Engineer: The target is the Mep operon protein MepB from Priestia: MFNKQGQYVRFRVAKTIPNKVGQFVSFWEKDATHKNQAFSYEKATDLLVINTFTSTNRFGQFIFPKEVLLKQKILKTATTKGKMAIRVYPIWDTPTSKQAMETQKWQLEYFVETNYTNNLLHQKLLKLYFESRND

The starting binder is this nanobody: QLQLVESGGGLVQPGGSLRLSCEASGSTISDYVVAWYRQAPGKQRELVAWIFSQGFIGYADSVKGRFTISRDNAKNTVYLQMNSLRPEDTAIYYCAAAYKDDPGGPVHWGKGTPVTVSS

Here is the predicted structure of the unmutated complex.
Amino acid sequence: MFNKQGQYVRFRVAKTIPNKVGQFVSFWEKDATHKNQAFSYEKATDLLVINTFTSTNRFGQFIFPKEVLLKQKILKTATTKGKMAIRVYPIWDTPTSKQAMETQKWQLEYFVETNYTNNLLHQKLLKLYFESRND
Amino acid sequence: QLQLVESGGGLVQPGGSLRLSCEASGSTISDYVVAWYRQAPGKQRELVAWIFSQGFIGYADSVKGRFTISRDNAKNTVYLQMNSLRPEDTAIYYCAAAYKDDPGGPVHWGKGTPVTVSS
Repeated sequence: MFNKQGQYVRFRVAKTIPNKVGQFVSFWEKDATHKNQAFSYEKATDLLVINTFTSTNRFGQFIFPKEVLLKQKILKTATTKGKMAIRVYPIWDTPTSKQAMETQKWQLEYFVETNYTNNLLHQKLLKLYFESRND
Repeated sequence: QLQLVESGGGLVQPGGSLRLSCEASGSTISDYVVAWYRQAPGKQRELVAWIFSQGFIGYADSVKGRFTISRDNAKNTVYLQMNSLRPEDTAIYYCAAAYKDDPGGPVHWGKGTPVTVSS
């Protein structure tokens, strides 16, 4: 978790799933009894950044404000359990089911594909890998 | 776990070339984001070149066109080919690696290899 210009940011890297469209992201925490649960809205960072890669050297980021995660029922509240994993659909994925296409449509409002020659964005991403917050 | 050993540094004249190696053991280097950093005396450590696990590469503006990063998976090694060296490239060069699925997790650093560019 990083502070970026007054915002707290949680960082994930999506994983491809063989023979499936979209990419998988684990997104959970331990509760007070050490059991897995979805991240709560009260404890959520201001932003969730999901980095996506493809085997053809494409790269992009989803940048989700926590209010969007709340609206989509991803975050845990008193009345919703939330989700411990989500699937994301970068612009290069072509889902065919209606539900997946609708999911991609709203997700792409928060998606930026990055030219691999964009050194400034690369350096910001590397800071997230190499400027770790030790426990 | 992952161990990194840099080699290939030394003394070279301006305009010369060196190839640095970052040999990994204990894990497969291609599962890591790997970067070369350098630190000159009295200066902050600076990023030089990087390779993401999927092979996506980049360079700092100060070395672009002169330095080339590459990876040899069979030898579990990342290289930095440094051409057209200048006195301002004088520094200790460090290899660093972080696991591809764990941004913000542990970073593995080598101990560094010194490079001196002097006439």

How does it sit?

Analyst: Its CDR2 residues Trp50 and Phe52 lie against target helix residues His122 and Leu126, while its Val33, Ala35, Ala98 and Val107 surround target Phe130. CDR3 also reaches target Val13 and Lys15. Numbering runs sequentially along each chain, not by an antibody scheme. All structures and binding effects here are computed, not measured.

Engineer: Good or bad for binding: Phe52Ile with Gln54Glu?

Analyst: Good, by prediction. In CDR2, the smaller isoleucine keeps the ring's hydrophobic contacts with target Phe53, His122, Leu125 and Leu126. Glutamate loses glutamine's contact with target Phe53. Elsewhere, binder Phe56 gains target Leu121 and Leu125, and binder Asp31 forms a salt bridge with target Lys15. Neither change can be credited alone, and both carry forward.

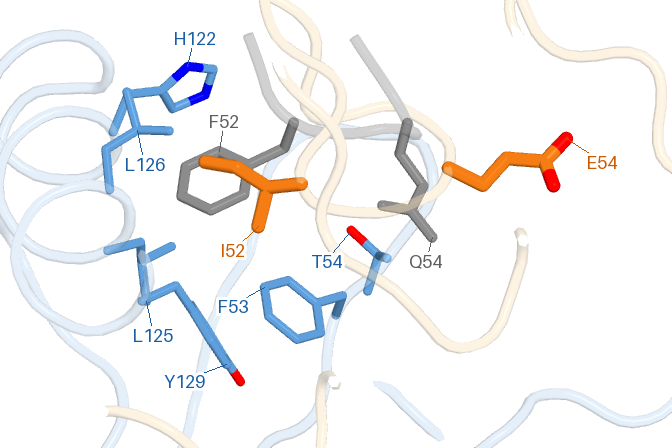
Phe52Ile and Gln54Glu near target Phe53, His122 and Leu126, with old side chains gray, new ones orange and target residues blue. Throughout, dashed lines are the polar contacts of just the one model drawn; the text follows the consensus of the predictions, so the two can differ.

Engineer: I'm deciding whether to order Lys100Arg with Asp101Trp. Does it bind better or worse than the running best?

Analyst: Better; predicted binding improves, and both CDR3 changes stay. Position 100 keeps its backbone hydrogen bond to target Tyr129. Aspartate 101 touched target Arg12 and bonded to the backbone of target Val13. Tryptophan bonds backbone to backbone with that valine and covers target Val13 through Lys15. Its broad surface may help, though the pair also brings a salt bridge between binder Asp102 and target Arg12, and loses binder Asp31's.

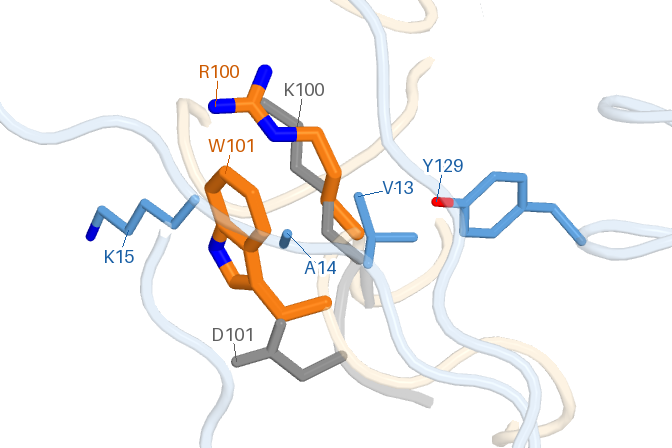
Lys100Arg and Asp101Trp by target Val13, Lys15 and Tyr129, with the old binder laid onto the new pose.

Engineer: Would Val33Trp with Arg100Ile be a gain or a loss?

Analyst: A large predicted loss, with no reliable placement of the binder. Val33 in CDR1 fitted against target Tyr129 and Phe130, where tryptophan may be too bulky. Binder Arg100 bonded through its backbone, but its replacement could also contribute.

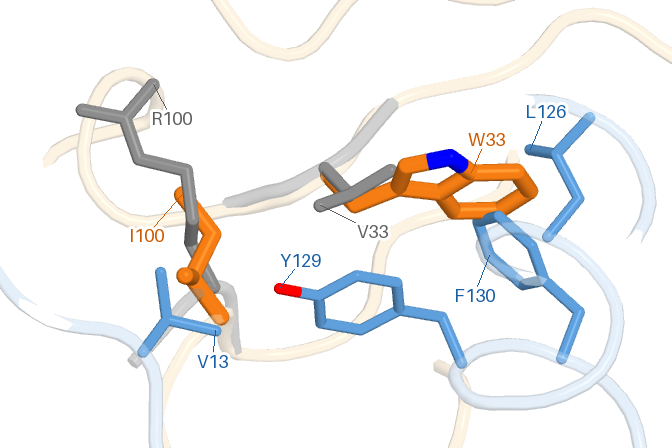
Val33Trp and Arg100Ile overlaid on the earlier pose, near target Tyr129 and Phe130.

Engineer: Is Asp102Asn good or bad for binding?

Analyst: Good, the models say, and it joins the running best. This CDR3 residue still rests against target Arg12, but the neutral amide gives up the salt bridge. The contacts don't explain the gain. Possibly an amide costs less to pull out of water than a charge does.

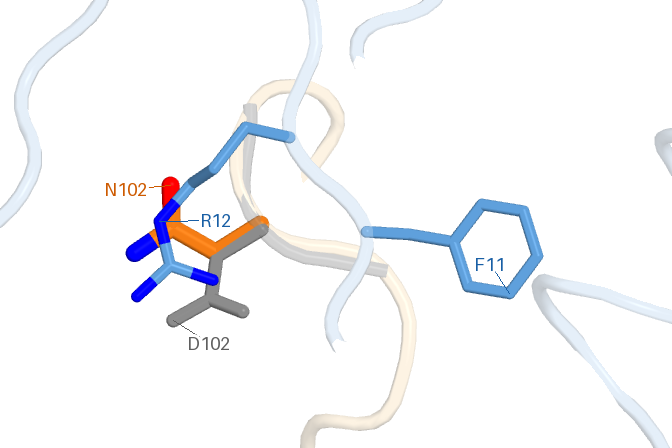
Asp102Asn beside target Phe11 and Arg12.

Engineer: Would Tyr99Phe with Trp101Glu bind better or worse?

Analyst: Far worse, as modelled. Either ring at binder position 99 only grazes target Tyr129. Glutamate loses tryptophan's hold on target Val13 and Lys15, and neighbouring binder Asn102 and Pro103 lose contacts too. That suggests tryptophan supports this stretch of CDR3, although its change isn't isolated.

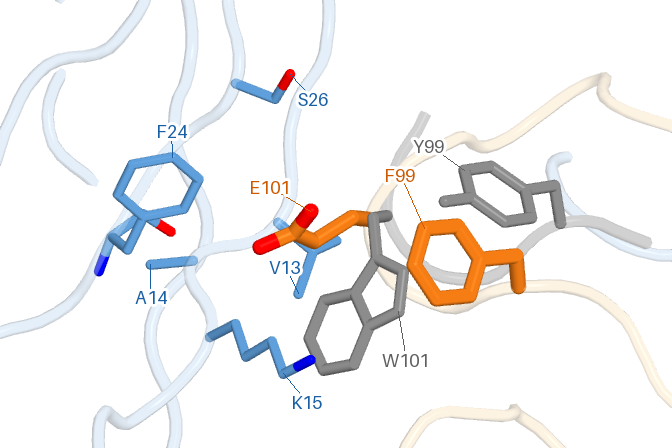
Tyr99Phe and Trp101Glu with target Val13, Ala14 and Lys15.

Engineer: Gain or loss for Asp31Tyr?

Analyst: A large loss in predicted binding. In the running best, this CDR1 aspartate only brushes target Lys15, and tyrosine finds no lasting partner. A negative charge near that lysine may be useful, but so little contact doesn't explain so large a drop.

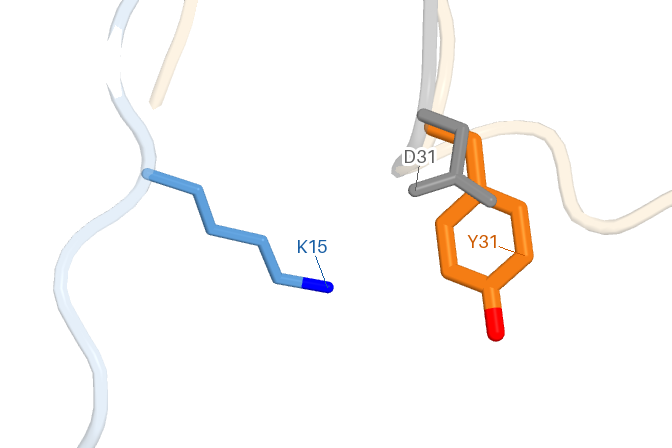
Asp31Tyr near target Lys15.

Engineer: Good or bad: Pro103Asn?

Analyst: Bad, by a wide computed margin. This CDR3 proline nestles among target Phe11, Arg12, Val13, Leu128 and Tyr129, spanning strand and helix. Asparagine keeps only Phe11 of those, while hydrogen bonding to the target backbone at Val9 and Phe11. The new bonds apparently cannot replace the rigid ring's nonpolar fit.

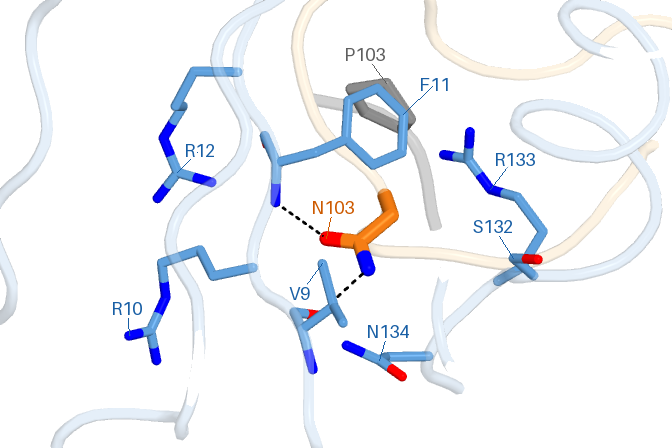
Pro103Asn beside target Val9, Phe11 and Arg12.

Engineer: If I order Asn102Asp with Gly104Ser, should I expect better or worse binding?

Analyst: Expect much worse. Aspartate restores the salt bridge to target Arg12, but undoes an earlier improvement. Serine loses glycine's backbone hydrogen bond to target Arg133 and merely skims target Met1 and Arg12. Both CDR3 changes may cost something.

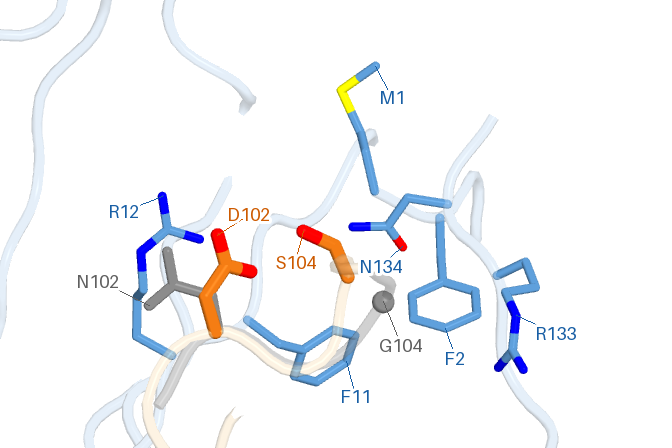
Asn102Asp and Gly104Ser near target Met1, Arg12 and Arg133.

Engineer: Would Asp31Leu with Ala96Tyr be a gain or a loss?

Analyst: A heavy predicted loss, and the binder's position becomes uncertain. Its Asp31 lightly touched target Lys15, and its Ala96, at the start of CDR3, lightly touched target Phe130. Leucine removes a charge and tyrosine may crowd that phenylalanine, but their effects can't be separated.

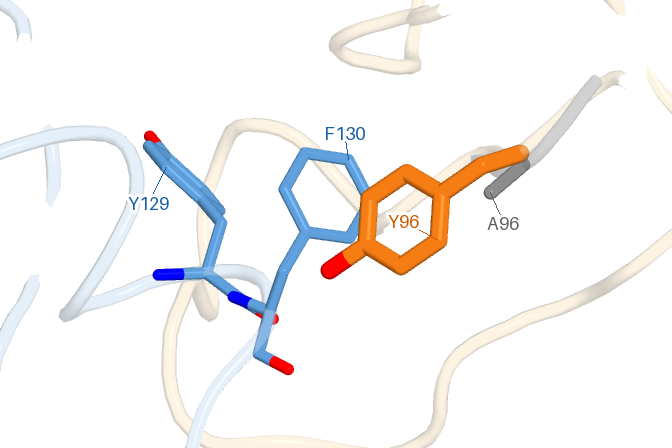
Ala96Tyr overlaid on the earlier pose, by target Tyr129 and Phe130.

Engineer: Good or bad for binding: Asp31Trp with Trp101Tyr?

Analyst: Bad, in the prediction. Tyrosine at 101 preserves the backbone bond to target Val13 and the packing against target Val13 and Lys15. Tryptophan at 31 makes no stable contact. Given Asp31Tyr, I suspect the missing aspartate, though the smaller ring at 101 may matter too.

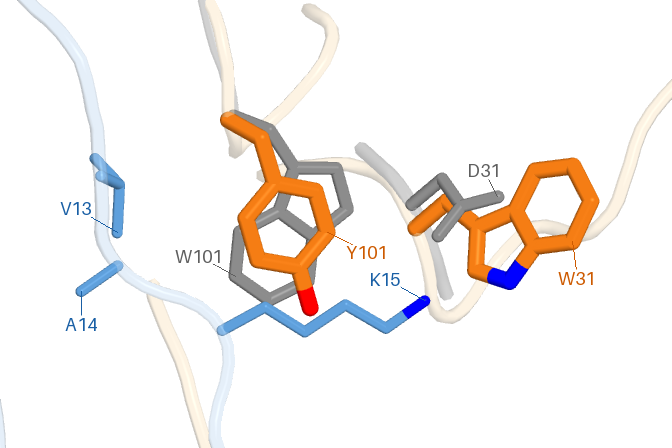
Asp31Trp and Trp101Tyr with target Val13, Ala14 and Lys15.

Engineer: Does Phe56Leu with Pro103Tyr bind better or worse than the running best?

Analyst: Predicted binding drops sharply, with no dependable arrangement to inspect. Phe56 in CDR2 lay against target Phe53, Asn57, Leu121 and His122, and leucine offers less surface. Tyrosine may overfill proline's site between target Phe11 and Tyr129. Either could be responsible.

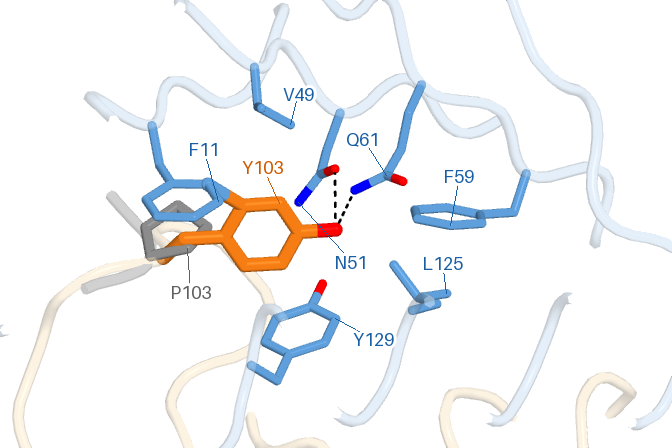
Pro103Tyr among target Phe11, Leu125 and Tyr129.

Engineer: Is Ile52Leu a gain or a loss?

Analyst: A large computed loss. Isoleucine sat against target His122, Leu125 and Leu126, while the leucine variant can't be placed with confidence. The two are equal in size but branch differently, so shape may matter. Yet phenylalanine also made these contacts, so the reason remains unclear.

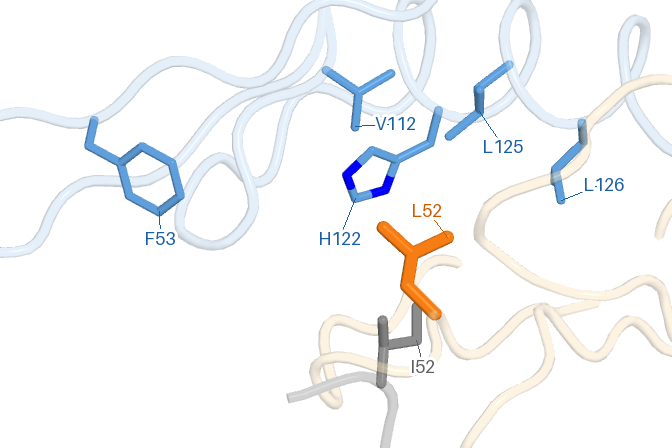
Ile52Leu by target His122, Leu125 and Leu126.

Engineer: Good or bad: Val33Ile with Asn102Glu?

Analyst: Very bad for modelled binding. Isoleucine keeps valine's contacts with target Tyr129 and Phe130, whereas glutamate loses asparagine's contact with target Arg12 despite its complementary charge. That points toward position 102, without clearing the extra bulk at 33.

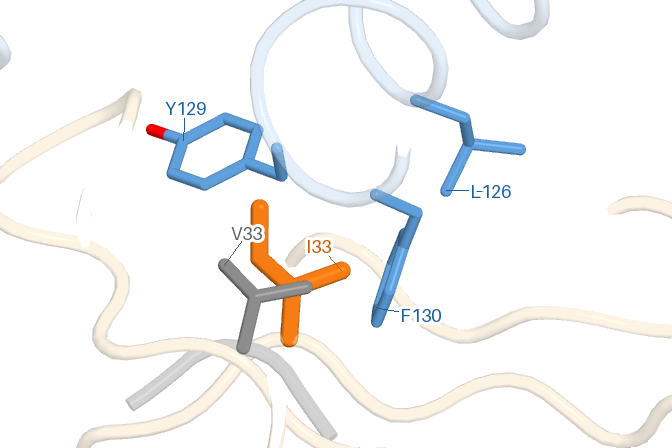
Val33Ile against target Leu126, Tyr129 and Phe130.

Engineer: I'm considering ordering Gly55Lys. Better or worse?

Analyst: Far worse, by prediction. This CDR2 glycine grazed target Asn57, and lysine only grazes target Ser55. Meanwhile binder Trp50 loses its hydrogen bond to target His122, and binder Ile52 loses target His122 and Leu126. Glycine may permit a loop shape that seats those neighbours.

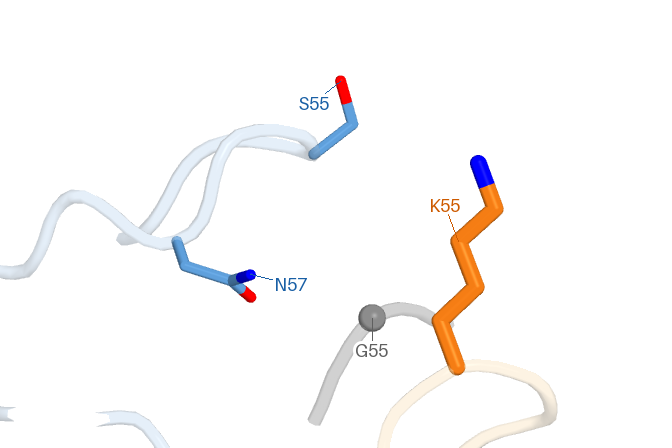
Gly55Lys near target Ser55 and Asn57.

Engineer: Would Pro103Met with Gly105Trp be a gain or a loss?

Analyst: A steep predicted loss, leaving no trustworthy pose. Methionine removes the ring that fitted between the target's strand and helix. Tryptophan adds bulk where glycine just reached target Arg133. Either might reshape CDR3.

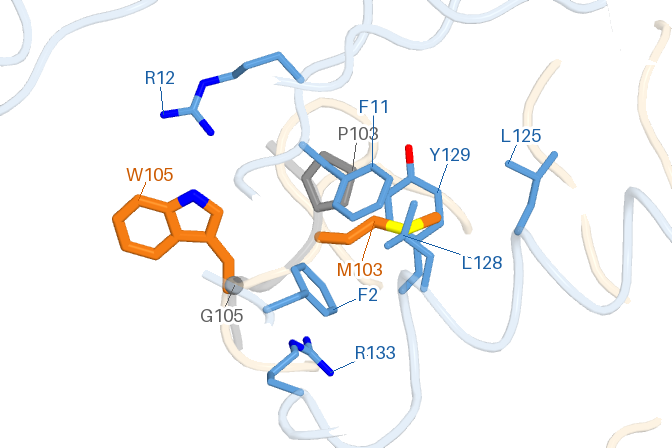
Pro103Met and Gly105Trp overlaid on the earlier pose, near target Phe11, Tyr129 and Arg133.

Engineer: Good or bad for binding: Tyr99Ser with Gly105Tyr?

Analyst: Bad; expected binding falls a long way, and the models leave the placement unresolved. The original CDR3 residues had only glancing contacts, with target Tyr129 and Arg133 respectively, so any role they play may lie in shaping the loop.

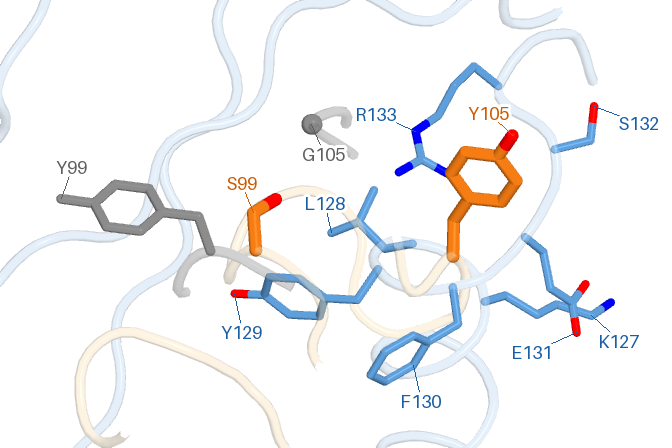
Tyr99Ser and Gly105Tyr overlaid on the earlier pose, along target Lys127 through Arg133.

Engineer: Would Gly104Asn bind better or worse?

Analyst: Much worse, as computed. Glycine's backbone bond to target Arg133 gives way to hydrogen bonds with target Arg12 and the backbone of target Phe11. Serine here lost the same bond, so perhaps a side chain distorts this part of CDR3, even when it finds partners.

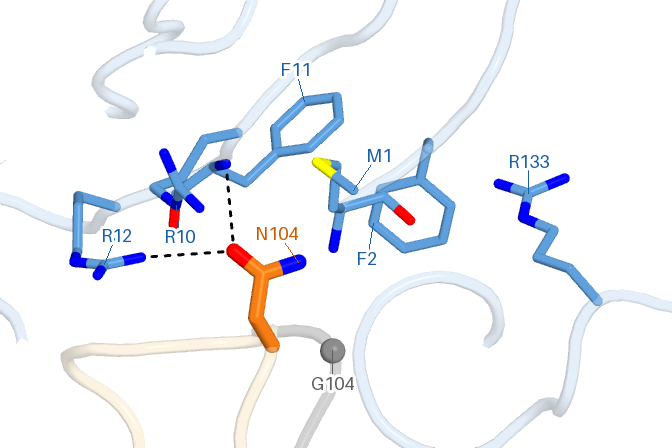
Gly104Asn with target Phe11, Arg12 and Arg133.

Engineer: Gain or loss for Gly105Arg?

Analyst: A large predicted loss, with no convincing bound arrangement. Arginine puts a positive charge where glycine brushed target Arg133, so repulsion is possible. But the paired changes placing tryptophan or tyrosine here also fared badly, making bulk or backbone shape a more general guess.

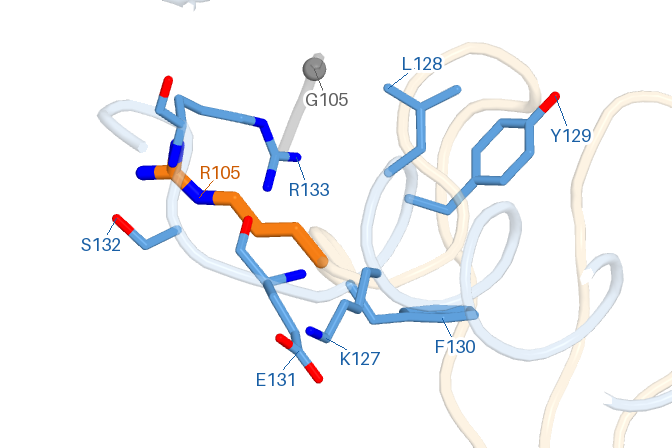
Gly105Arg overlaid on the earlier pose, near target Leu128 and Arg133.

Engineer: Which design comes out best overall?

Analyst: The one from step four, carrying Phe52Ile, Gln54Glu, Lys100Arg, Asp101Trp and Asp102Asn. It is predicted to bind far better than the start, with moderate confidence in its interface. Its sequence is: QLQLVESGGGLVQPGGSLRLSCEASGSTISDYVVAWYRQAPGKQRELVAWIISEGFIGYADSVKGRFTISRDNAKNTVYLQMNSLRPEDTAIYYCAAAYRWNPGGPVHWGKGTPVTVSS

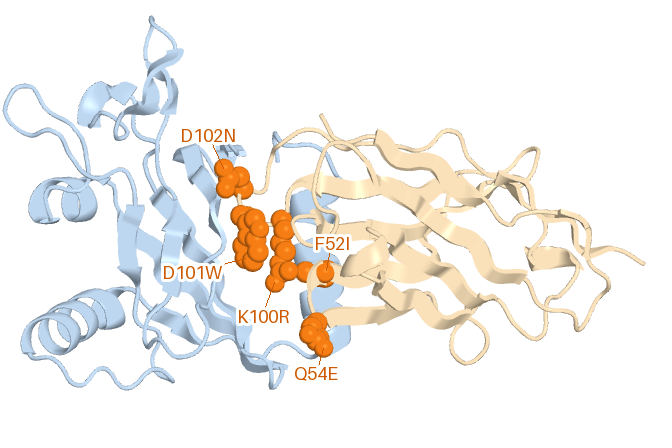
The whole final complex, with the target pale blue, the binder pale orange and side chains that differ from the start as orange spheres.

Engineer: So what does this target want from a binder?

Analyst: The predictions favor closely fitted hydrophobic groups along its helix. Binder Trp50, Ile52 and Phe56 cover the patch around target His122, while compact Val33, Ala35, Ala98 and Val107 surround target Phe130. Toward the target strand from Phe11 to Val13, they favor an aromatic at binder position 101, neutral asparagine at 102 and proline at 103. The binder's backbone at 100 and 104 bonds to target Tyr129 and Arg133.

They also favor keeping binder Asp31 and the glycines at 55, 104 and 105, despite their sparse contacts. They argue against crowding target Phe130, assuming leucine can stand in for isoleucine, or trading a snug fit for extra hydrogen bonds.